# Minibinder substitutions against an anti-sigma factor antagonist

The target is an anti-sigma factor antagonist from Silvanigrellaceae.

Target sequence: MLYINHSLKEKTLNFDCDGSLDIESFENFDKYFTGNYDKSFETIIINLKKVNYISSVGLRSLLRCAKQVYSDKNKIFLKVENEMVKNIITLSGFCKILPFIED

Starting binder: MSRKQRRRIRRLRRLIREIERETGRRFPGIEEMSEEELWVRLYFAQLSLPDEAFAAVIEEMLELNPEPPPYDGEREEIIERFAQ

A model of the two together, with the target as the first chain:
Amino acid sequence: MLYINHSLKEKTLNFDCDGSLDIESFENFDKYFTGNYDKSFETIIINLKKVNYISSVGLRSLLRCAKQVYSDKNKIFLKVENEMVKNIITLSGFCKILPFIED
Amino acid sequence: MSRKQRRRIRRLRRLIREIERETGRRFPGIEEMSEEELWVRLYFAQLSLPDEAFAAVIEEMLELNPEPPPYDGEREEIIERFAQ
């Protein structure tokens, strides 16, 4: 189960995710992102601080977001707190294209 | 260039060529790419794979991953180029 909200401040679009990003939730995440992102937002933050599990299809969803955002010449960052999720993203090298940001 | 880095570059090139075979897509210039360019090419190229192959590539990348560098603008320009 994944709950998603978004908020906008200036040209920063923030997505707040709560739950698990996996085989059962990745399509909802993809639809939510596509439905709310456009290239006028210069900075995208995907807030995974309340995400406690991510699978390979979840990583693929994050990569789709990154591809879209960078193709528009915008910036994308992650907020991550769960150590397992942080380790998966770091060890897979995805933090090279989805850098971590602190508060 | 270090022995570790040369090994990593060879494996990165191999992974990208495997994706070409699996998907029929072409990624020209692999032999001339820097290591950073190869990593970025791999990240976006694997989006074309079916789920099982994607998971296998992730498993391979976990073995190759160097320490993640701090974010910098040079990498951003490379990423933007390959995201097209």
């Amino acid at each position: 189960m994944l709950y998603i909200n978004h908020s906008l401040k200036e040209k920063t679009l923030n997505f707040d995710c709560d739950g698990s990003l996996d085989i059962e939730s990745f399509e909802n995440f993809d639809k939510y992102f596509t439905g709310n992102y456009d290239k006028s937002f210069e900075t995208i933050i995907i807030n995974l601080k309340k995400v406690n599990y991510i699978s390979s299809v979840g990583l693929r969803s994050l990569l789709r977001c990154a591809k879209q955002v960078y193709s528009d010449k915008n910036k994308i960052f992650l907020k991550v707190e769960n150590e397992m999720v942080k380790n998966i993203i770091t060890l897979s090298g995805f933090c090279k294209i989805l850098p971590f940001i602190e508060d | 260039m270090s022995r570790k880095q040369r090994r990593r570059i060879r494996r990165l090139r191999r992974l990208i060529r495997e994706i070409e075979r699996e998907t029929g897509r072409r990624f020209p210039g692999i032999e001339e790419m820097s290591e950073e360019e190869l990593w970025v090419r791999l990240y976006f190229a694997q989006l074309s794979l079916p789920d099982e192959a994607f998971a296998a590539v992730i498993e391979e990348m976990l073995e190759l991953n160097p320490e993640p560098p701090p974010y910098d603008g040079e990498r951003e320009e490379i990423i933007e180029r390959f995201a097209q």

All structures and binding outcomes here are computed predictions, and none has been measured.

## The binder's second and fourth helices

Q: Binder Tyr43, in helix 2, hydrogen-bonds to the backbone of target Gly93 and contacts target Gly93, Phe94, Lys96 and Ile97. Does threonine in place of Tyr43 give stronger predicted binding than the starting design?

A: Yes, stronger binding is predicted. Thr43 gives up the hydrogen bond and sits against target Leu63, Phe94 and Ile97, while binder Glu67 gains a backbone hydrogen bond to target Lys96. A compact side chain may fit this hydrophobic patch more easily. This candidate becomes the incumbent, the design on which substitutions are made until another beats it.

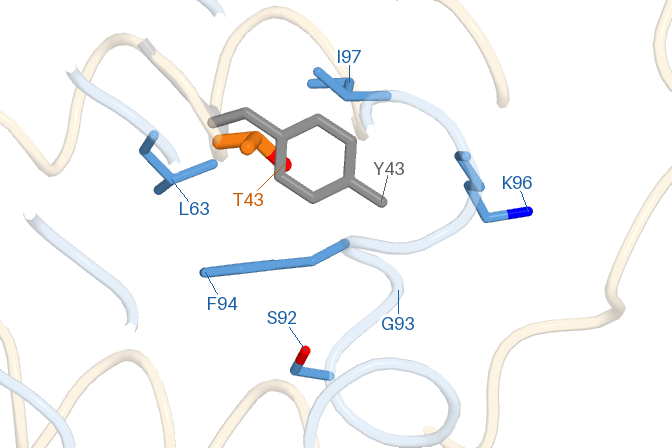
Threonine in place of binder Tyr43 near target Leu63, Phe94 and Ile97, with the old side chain gray, the new one orange and target residues blue. Each close-up shows one of several predicted models, with close polar atoms joined by dashes; the description keeps to bonds found in a majority of the models.

Q: Binder Ala83, in helix 4, makes a backbone hydrogen bond to target Lys67 and also touches target Tyr70 and Ser71. What is the verdict on proline in place of Ala83?

A: Strongly detrimental, by prediction. The candidate cannot be placed reliably on the target. Proline's rigid ring may distort the helix end.

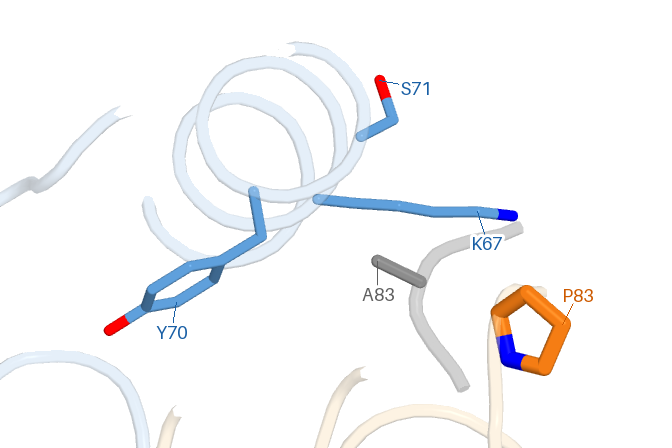
Proline in place of binder Ala83, with target Lys67, Tyr70 and Ser71.

Q: Binder Glu80, in the same helix, rests against target Tyr70 and Lys73. Claim: glycine in place of Glu80 makes a better predicted binder than the incumbent. Agree or disagree?

A: Disagree; it is predicted to bind worse. Gly80 has no lasting target contact, and its flexibility probably loosens the helix too.

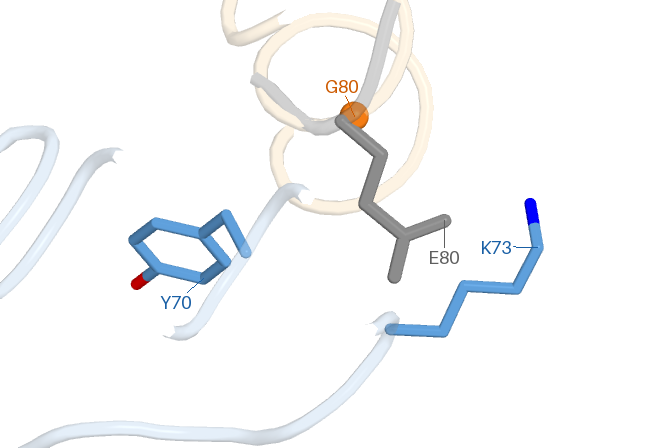
Glycine in place of binder Glu80, with target Tyr70 and Lys73.

## Around target Arg60

Q: Binder Pro50, in a loop, only grazes target Arg60. How does tyrosine in place of Pro50 look for binding?

A: Poor; predicted binding deteriorates sharply, and no dependable bound arrangement emerges. Proline may matter by shaping the loop between binder Leu49 and Asp51, which both engage Arg60.

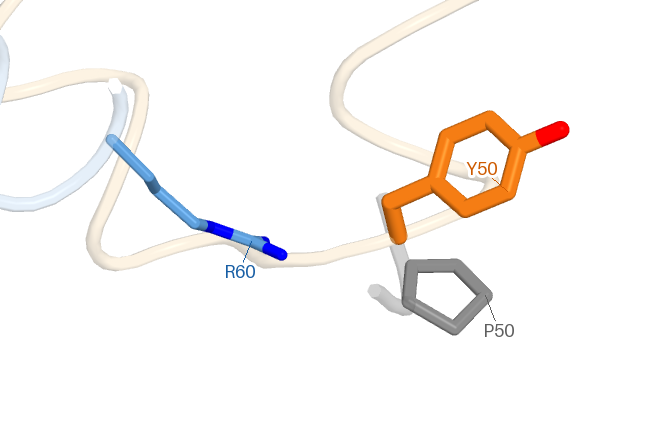
Tyrosine in place of binder Pro50 beside target Arg60, with the candidate laid onto the earlier design's pose.

Q: Binder Phe54, in helix 3, lies against target Ser56, Arg60 and Leu63. What is the expected effect of lysine in place of Phe54?

A: It is expected to diminish binding greatly. Lys54 touches only Arg60, placing two positive charges together, and the backbone hydrogen bond from binder Leu47 to Arg60 is lost. Removing the ring is the likely cost, perhaps compounded by repulsion.

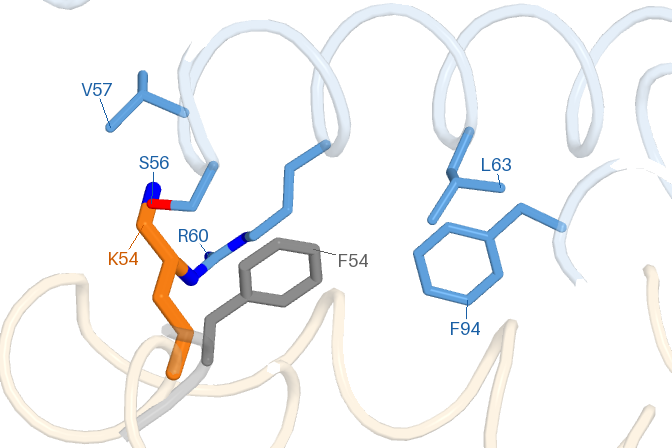
Lysine in place of binder Phe54, with target Ser56, Arg60 and Leu63.

## Around target Lys96 and Ile97

Q: Binder Trp39, in helix 2, leans on target Lys96. Is predicted binding gained or reduced with serine in place of Trp39?

A: Neither; it is about unchanged, so the incumbent stays. Ser39 still touches Lys96 and hydrogen-bonds to it, while binder Glu67 loses its bond to that lysine. The large ring seems dispensable.

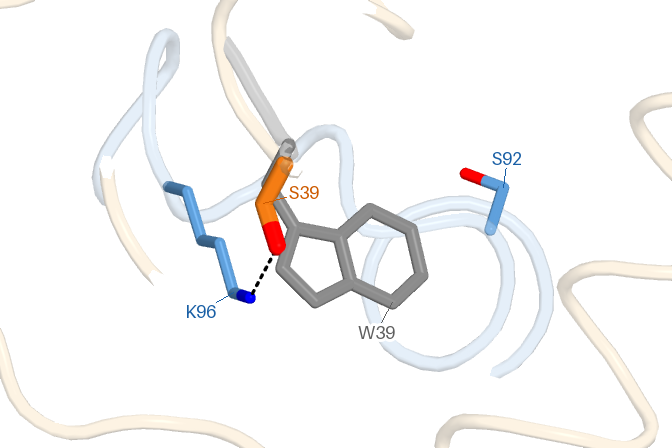
Serine in place of binder Trp39, with target Ser92 and Lys96.

Q: Binder Glu67, in a loop, has a backbone hydrogen bond to target Lys96. Does alanine in place of Glu67 bring stronger predicted binding?

A: No; the prediction roughly matches the incumbent's. Ala67 has no persistent target contact, which suggests that the bond contributes little.

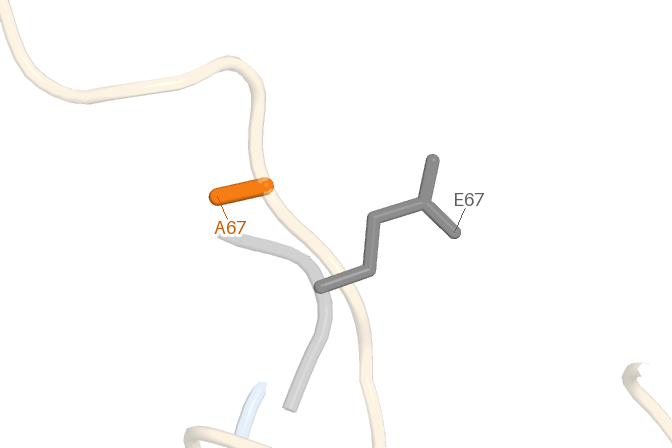
Alanine in place of binder Glu67, with the old binder laid onto the new pose and no target residue close enough to draw.

Q: Binder Ile79, in helix 4, contacts target Tyr70 and Ile97. What is the verdict on alanine in place of Ile79?

A: Neutral in the prediction, and not carried forward. Ala79 keeps only Tyr70, but binder Val40 now reaches target Ile97 and binder Tyr71 meets target Pro99, which may compensate.

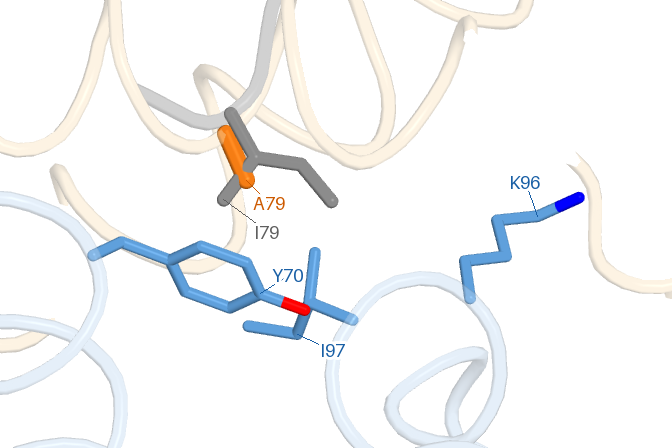
Alanine in place of binder Ile79, with target Tyr70, Lys96 and Ile97.

## Along the target helix from Arg60 to Tyr70

Q: Binder Leu47, in helix 2, makes a backbone hydrogen bond to target Arg60 and lies across target Leu63, Arg64 and Lys67. Claim: valine in place of Leu47 improves predicted binding. Agree or disagree?

A: Disagree; it is predicted to bind far worse. Val47 touches Arg60, Leu63 and Arg64 but misses Lys67, and its backbone bond moves to Arg64. Valine is shorter and less suited to helices, so it may seat this segment differently.

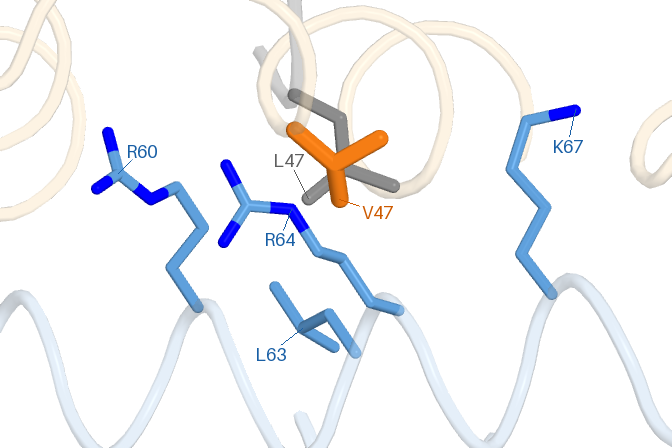
Valine in place of binder Leu47, with target Arg60, Leu63, Arg64 and Lys67.

Q: Binder Phe54 contacts target Ser56, Arg60 and Leu63, and binder Ile79 contacts target Tyr70 and Ile97. How does asparagine in place of Phe54, together with lysine in place of Ile79, look for binding?

A: Poor; predicted binding falls steeply, with no trustworthy placement on the target. Both substitutions put polar groups where hydrophobic ones sat. Earlier candidates make position 54 the likelier cause, but this pair cannot establish that.

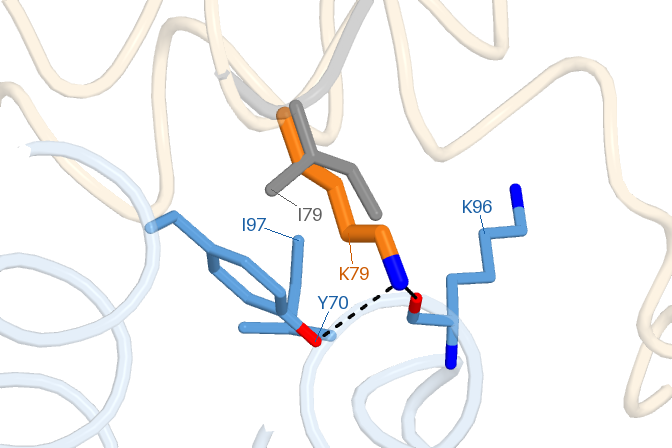
Lysine in place of binder Ile79, with target Tyr70, Lys96 and Ile97.

Q: Binder Leu49, in the loop after helix 2, hydrogen-bonds to target Arg60 through its backbone. What effect is expected from glycine in place of Leu49?

A: It is expected to diminish binding greatly. Gly49 keeps that bond, and the contacts offer no clear explanation. Leucine may brace the binder's own fold, where glycine leaves the loop too mobile.

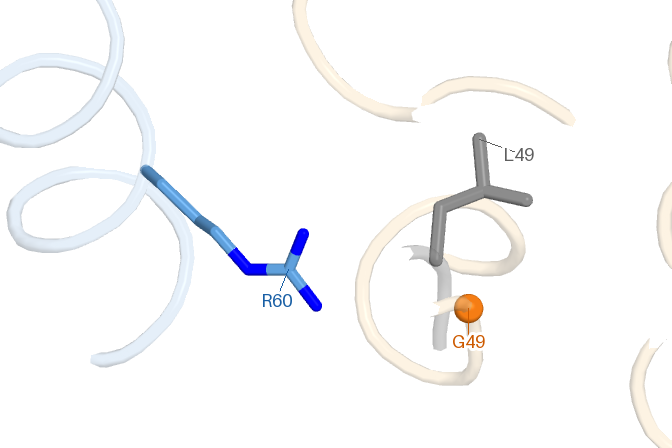
Glycine in place of binder Leu49, with target Arg60.

Q: Binder Phe44, in helix 2, touches target Lys67 and Ile97. Is predicted binding gained or reduced with leucine in place of Phe44?

A: Reduced. Leu44 keeps both partners, but binder Ala83 no longer nestles against target Lys67 and Tyr70. The larger ring may help position the end of helix 4.

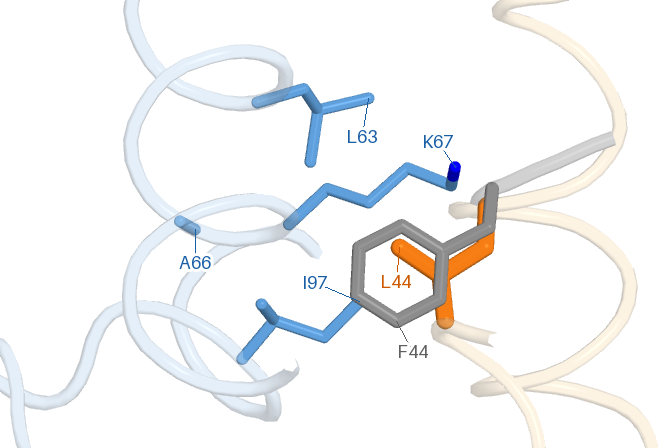
Leucine in place of binder Phe44, with target Leu63, Ala66, Lys67 and Ile97.

Q: Binder Leu47 engages target Arg60, Leu63, Arg64 and Lys67, while binder Ala83 engages target Lys67, Tyr70 and Ser71. Does glutamate in place of Leu47, with glutamine in place of Ala83, strengthen predicted binding?

A: No, it weakens greatly. Glu47 forms a salt bridge with Lys67 but loses Arg64, and Gln83 retains only Tyr70. The new charge pair apparently cannot offset the lost fit, though neither substitution can be blamed alone.

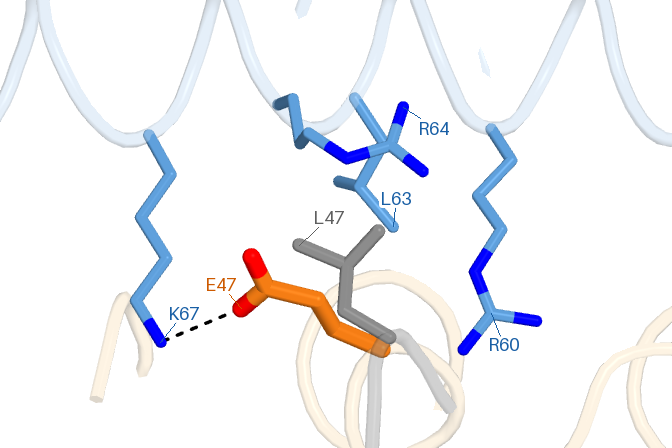
Glutamate in place of binder Leu47, with target Arg60, Leu63, Arg64 and Lys67.

## The target's Phe94 loop and neighbouring helices

Q: Binder Arg75, in helix 4, rests on target Lys96. What is the verdict on leucine in place of Arg75?

A: Neutral by prediction, so the incumbent stands. Leu75 only brushes Lys96, suggesting that the arginine contact adds little.

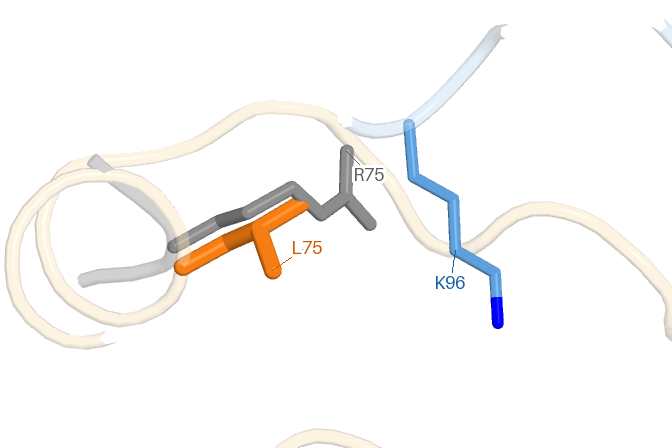
Leucine in place of binder Arg75, with target Lys96.

Q: Binder Phe54 spans target Ser56, Arg60 and Leu63. Claim: isoleucine in place of Phe54 makes a better predicted binder. Agree or disagree?

A: Disagree; it is predicted to bind far worse. Ile54 reaches only Arg60, as lysine did. Since isoleucine is uncharged and hydrophobic, the site probably depends on the ring's size and flat shape.

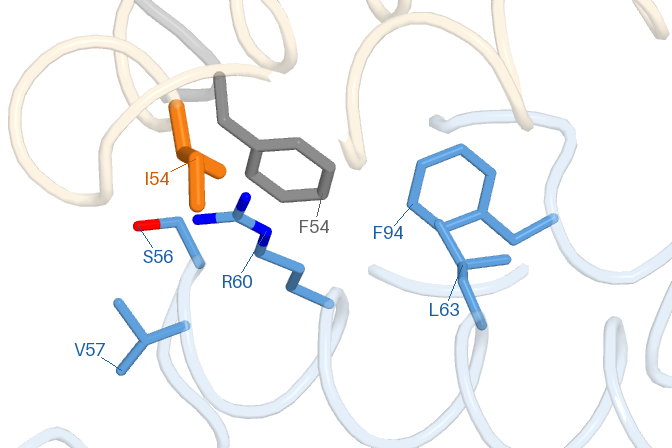
Isoleucine in place of binder Phe54, with target Ser56, Arg60 and Leu63.

Q: Binder Thr43 contacts target Leu63, Phe94 and Ile97, and binder Arg75 contacts target Lys96. How does leucine in place of Thr43, together with tyrosine in place of Arg75, look for binding?

A: Promising; predicted binding improves greatly, and this candidate becomes the incumbent. Leu43 sits against target Gly93, Phe94 and Ile97, while Tyr75 lies along Lys96 and hydrogen-bonds to its backbone. Binder Pro66 also meets target Leu91. Leucine plausibly fills the hydrophobic patch better, and tyrosine avoids a positive charge beside the lysine, but the credit belongs to the pair.

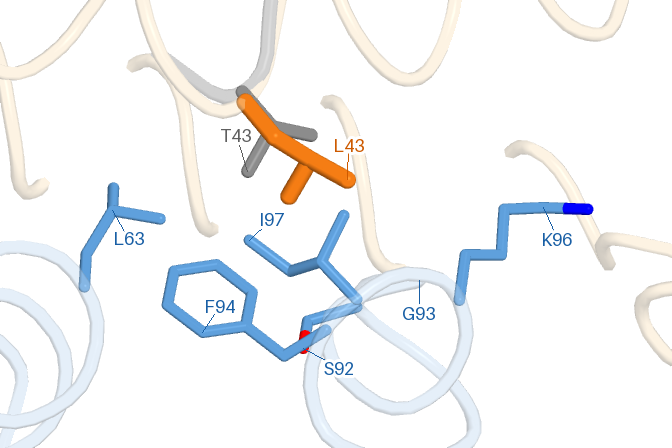
Leucine in place of binder Thr43, with target Leu63, Gly93, Phe94 and Ile97.

Q: Binder Leu43 now touches target Gly93, Phe94 and Ile97. What is the expected effect of methionine in place of Leu43?

A: It is expected to diminish binding. Met43 keeps those partners and extends to target Lys96, as the original tyrosine did, while binder Leu62 loses target Ile88. The site may prefer a compact, branched side chain to a longer one.

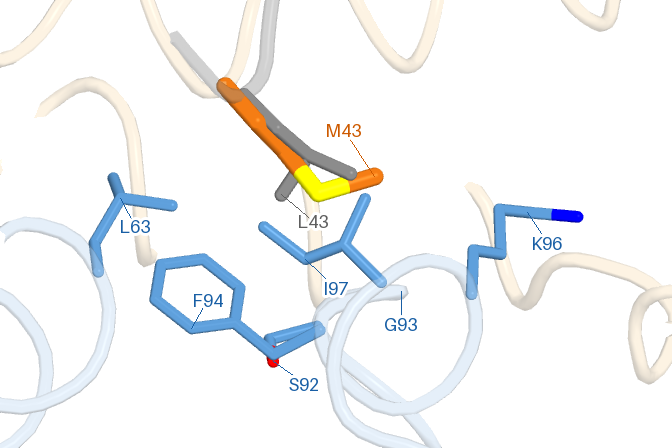
Methionine in place of binder Leu43, with target Gly93, Phe94, Lys96 and Ile97.

Q: Binder Ala55, in helix 3, grazes target Ser56, and binder Glu76, in helix 4, forms a salt bridge with target Lys75. Is predicted binding gained or reduced with proline in place of Ala55 and aspartate in place of Glu76?

A: Greatly reduced. Pro55 presses against Ser56 and Asp76 keeps the salt bridge, though binder Glu80 loses target Lys73. These small changes hardly explain the drop. Both new residues are poorer helix formers, and either or both could be responsible.

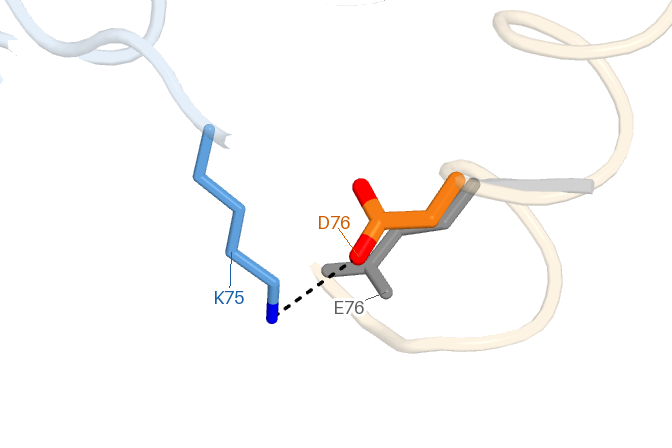
Aspartate in place of binder Glu76, with target Lys75.

Q: Binder Pro69, in the loop before helix 4, touches target Lys96. Does valine in place of Pro69 bring stronger predicted binding than the incumbent's?

A: Yes, stronger binding is predicted, and the substitution is kept. Val69 still touches Lys96, while binder Phe44 gains target Ala66 and binder Leu62 loses target Ile88. The contacts give no clear reason, though a less constrained loop may settle more easily.

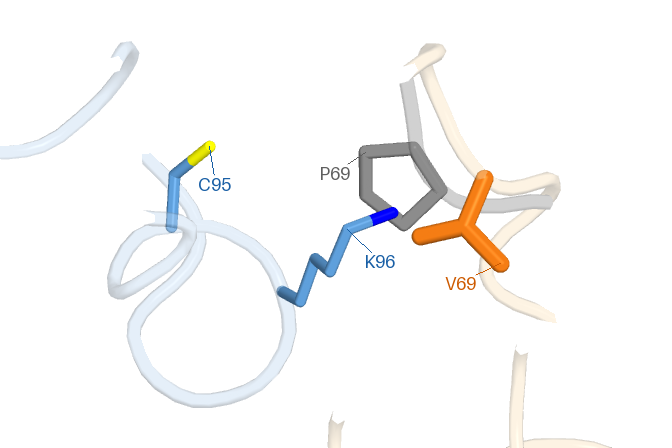
Valine in place of binder Pro69, with target Cys95 and Lys96.

## The whole interface

The best design carries leucine in place of Tyr43, valine in place of Pro69 and tyrosine in place of Arg75. It is predicted to bind far better than the starting design, with a confidently modelled interface.

Final binder: MSRKQRRRIRRLRRLIREIERETGRRFPGIEEMSEEELWVRLLFAQLSLPDEAFAAVIEEMLELNPEPVPYDGEYEEIIERFAQ

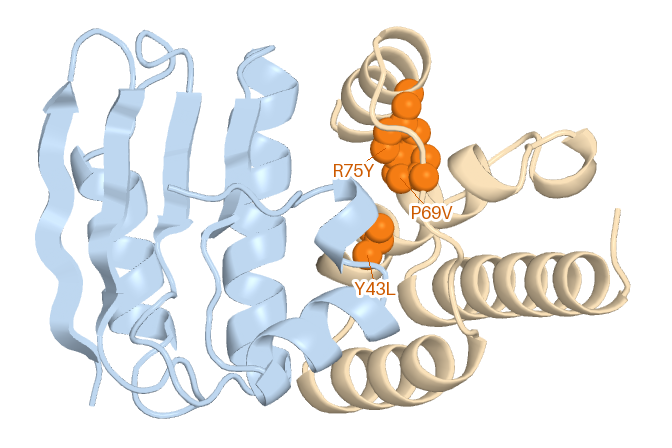
The final complex, with the target pale blue, the binder pale orange and the side chains that differ from the start as orange spheres.

The predictions favor well-shaped hydrophobic side chains at the centre of the interface. Binder position 43 does best with compact, branched leucine against target Gly93, Phe94 and Ile97. Binder Phe44 and Leu47 suit the surface around target Leu63 and Lys67, and position 54 favors its aromatic ring across target Ser56, Arg60 and Leu63.

Beside target Lys96, the favored design has binder Val69 and Tyr75, although the tyrosine was never tried without Leu43. Binder positions 39, 67 and 79 each tolerate a smaller residue with little predicted change.

The predictions also favor preserving the binder's backbone shape: Leu49 and Pro50 in the loop facing target Arg60, and Glu80 and Ala83 near target Tyr70. They weigh against introducing glycine or proline into helices, shortening Leu47, and replacing the rings at positions 44 and 54.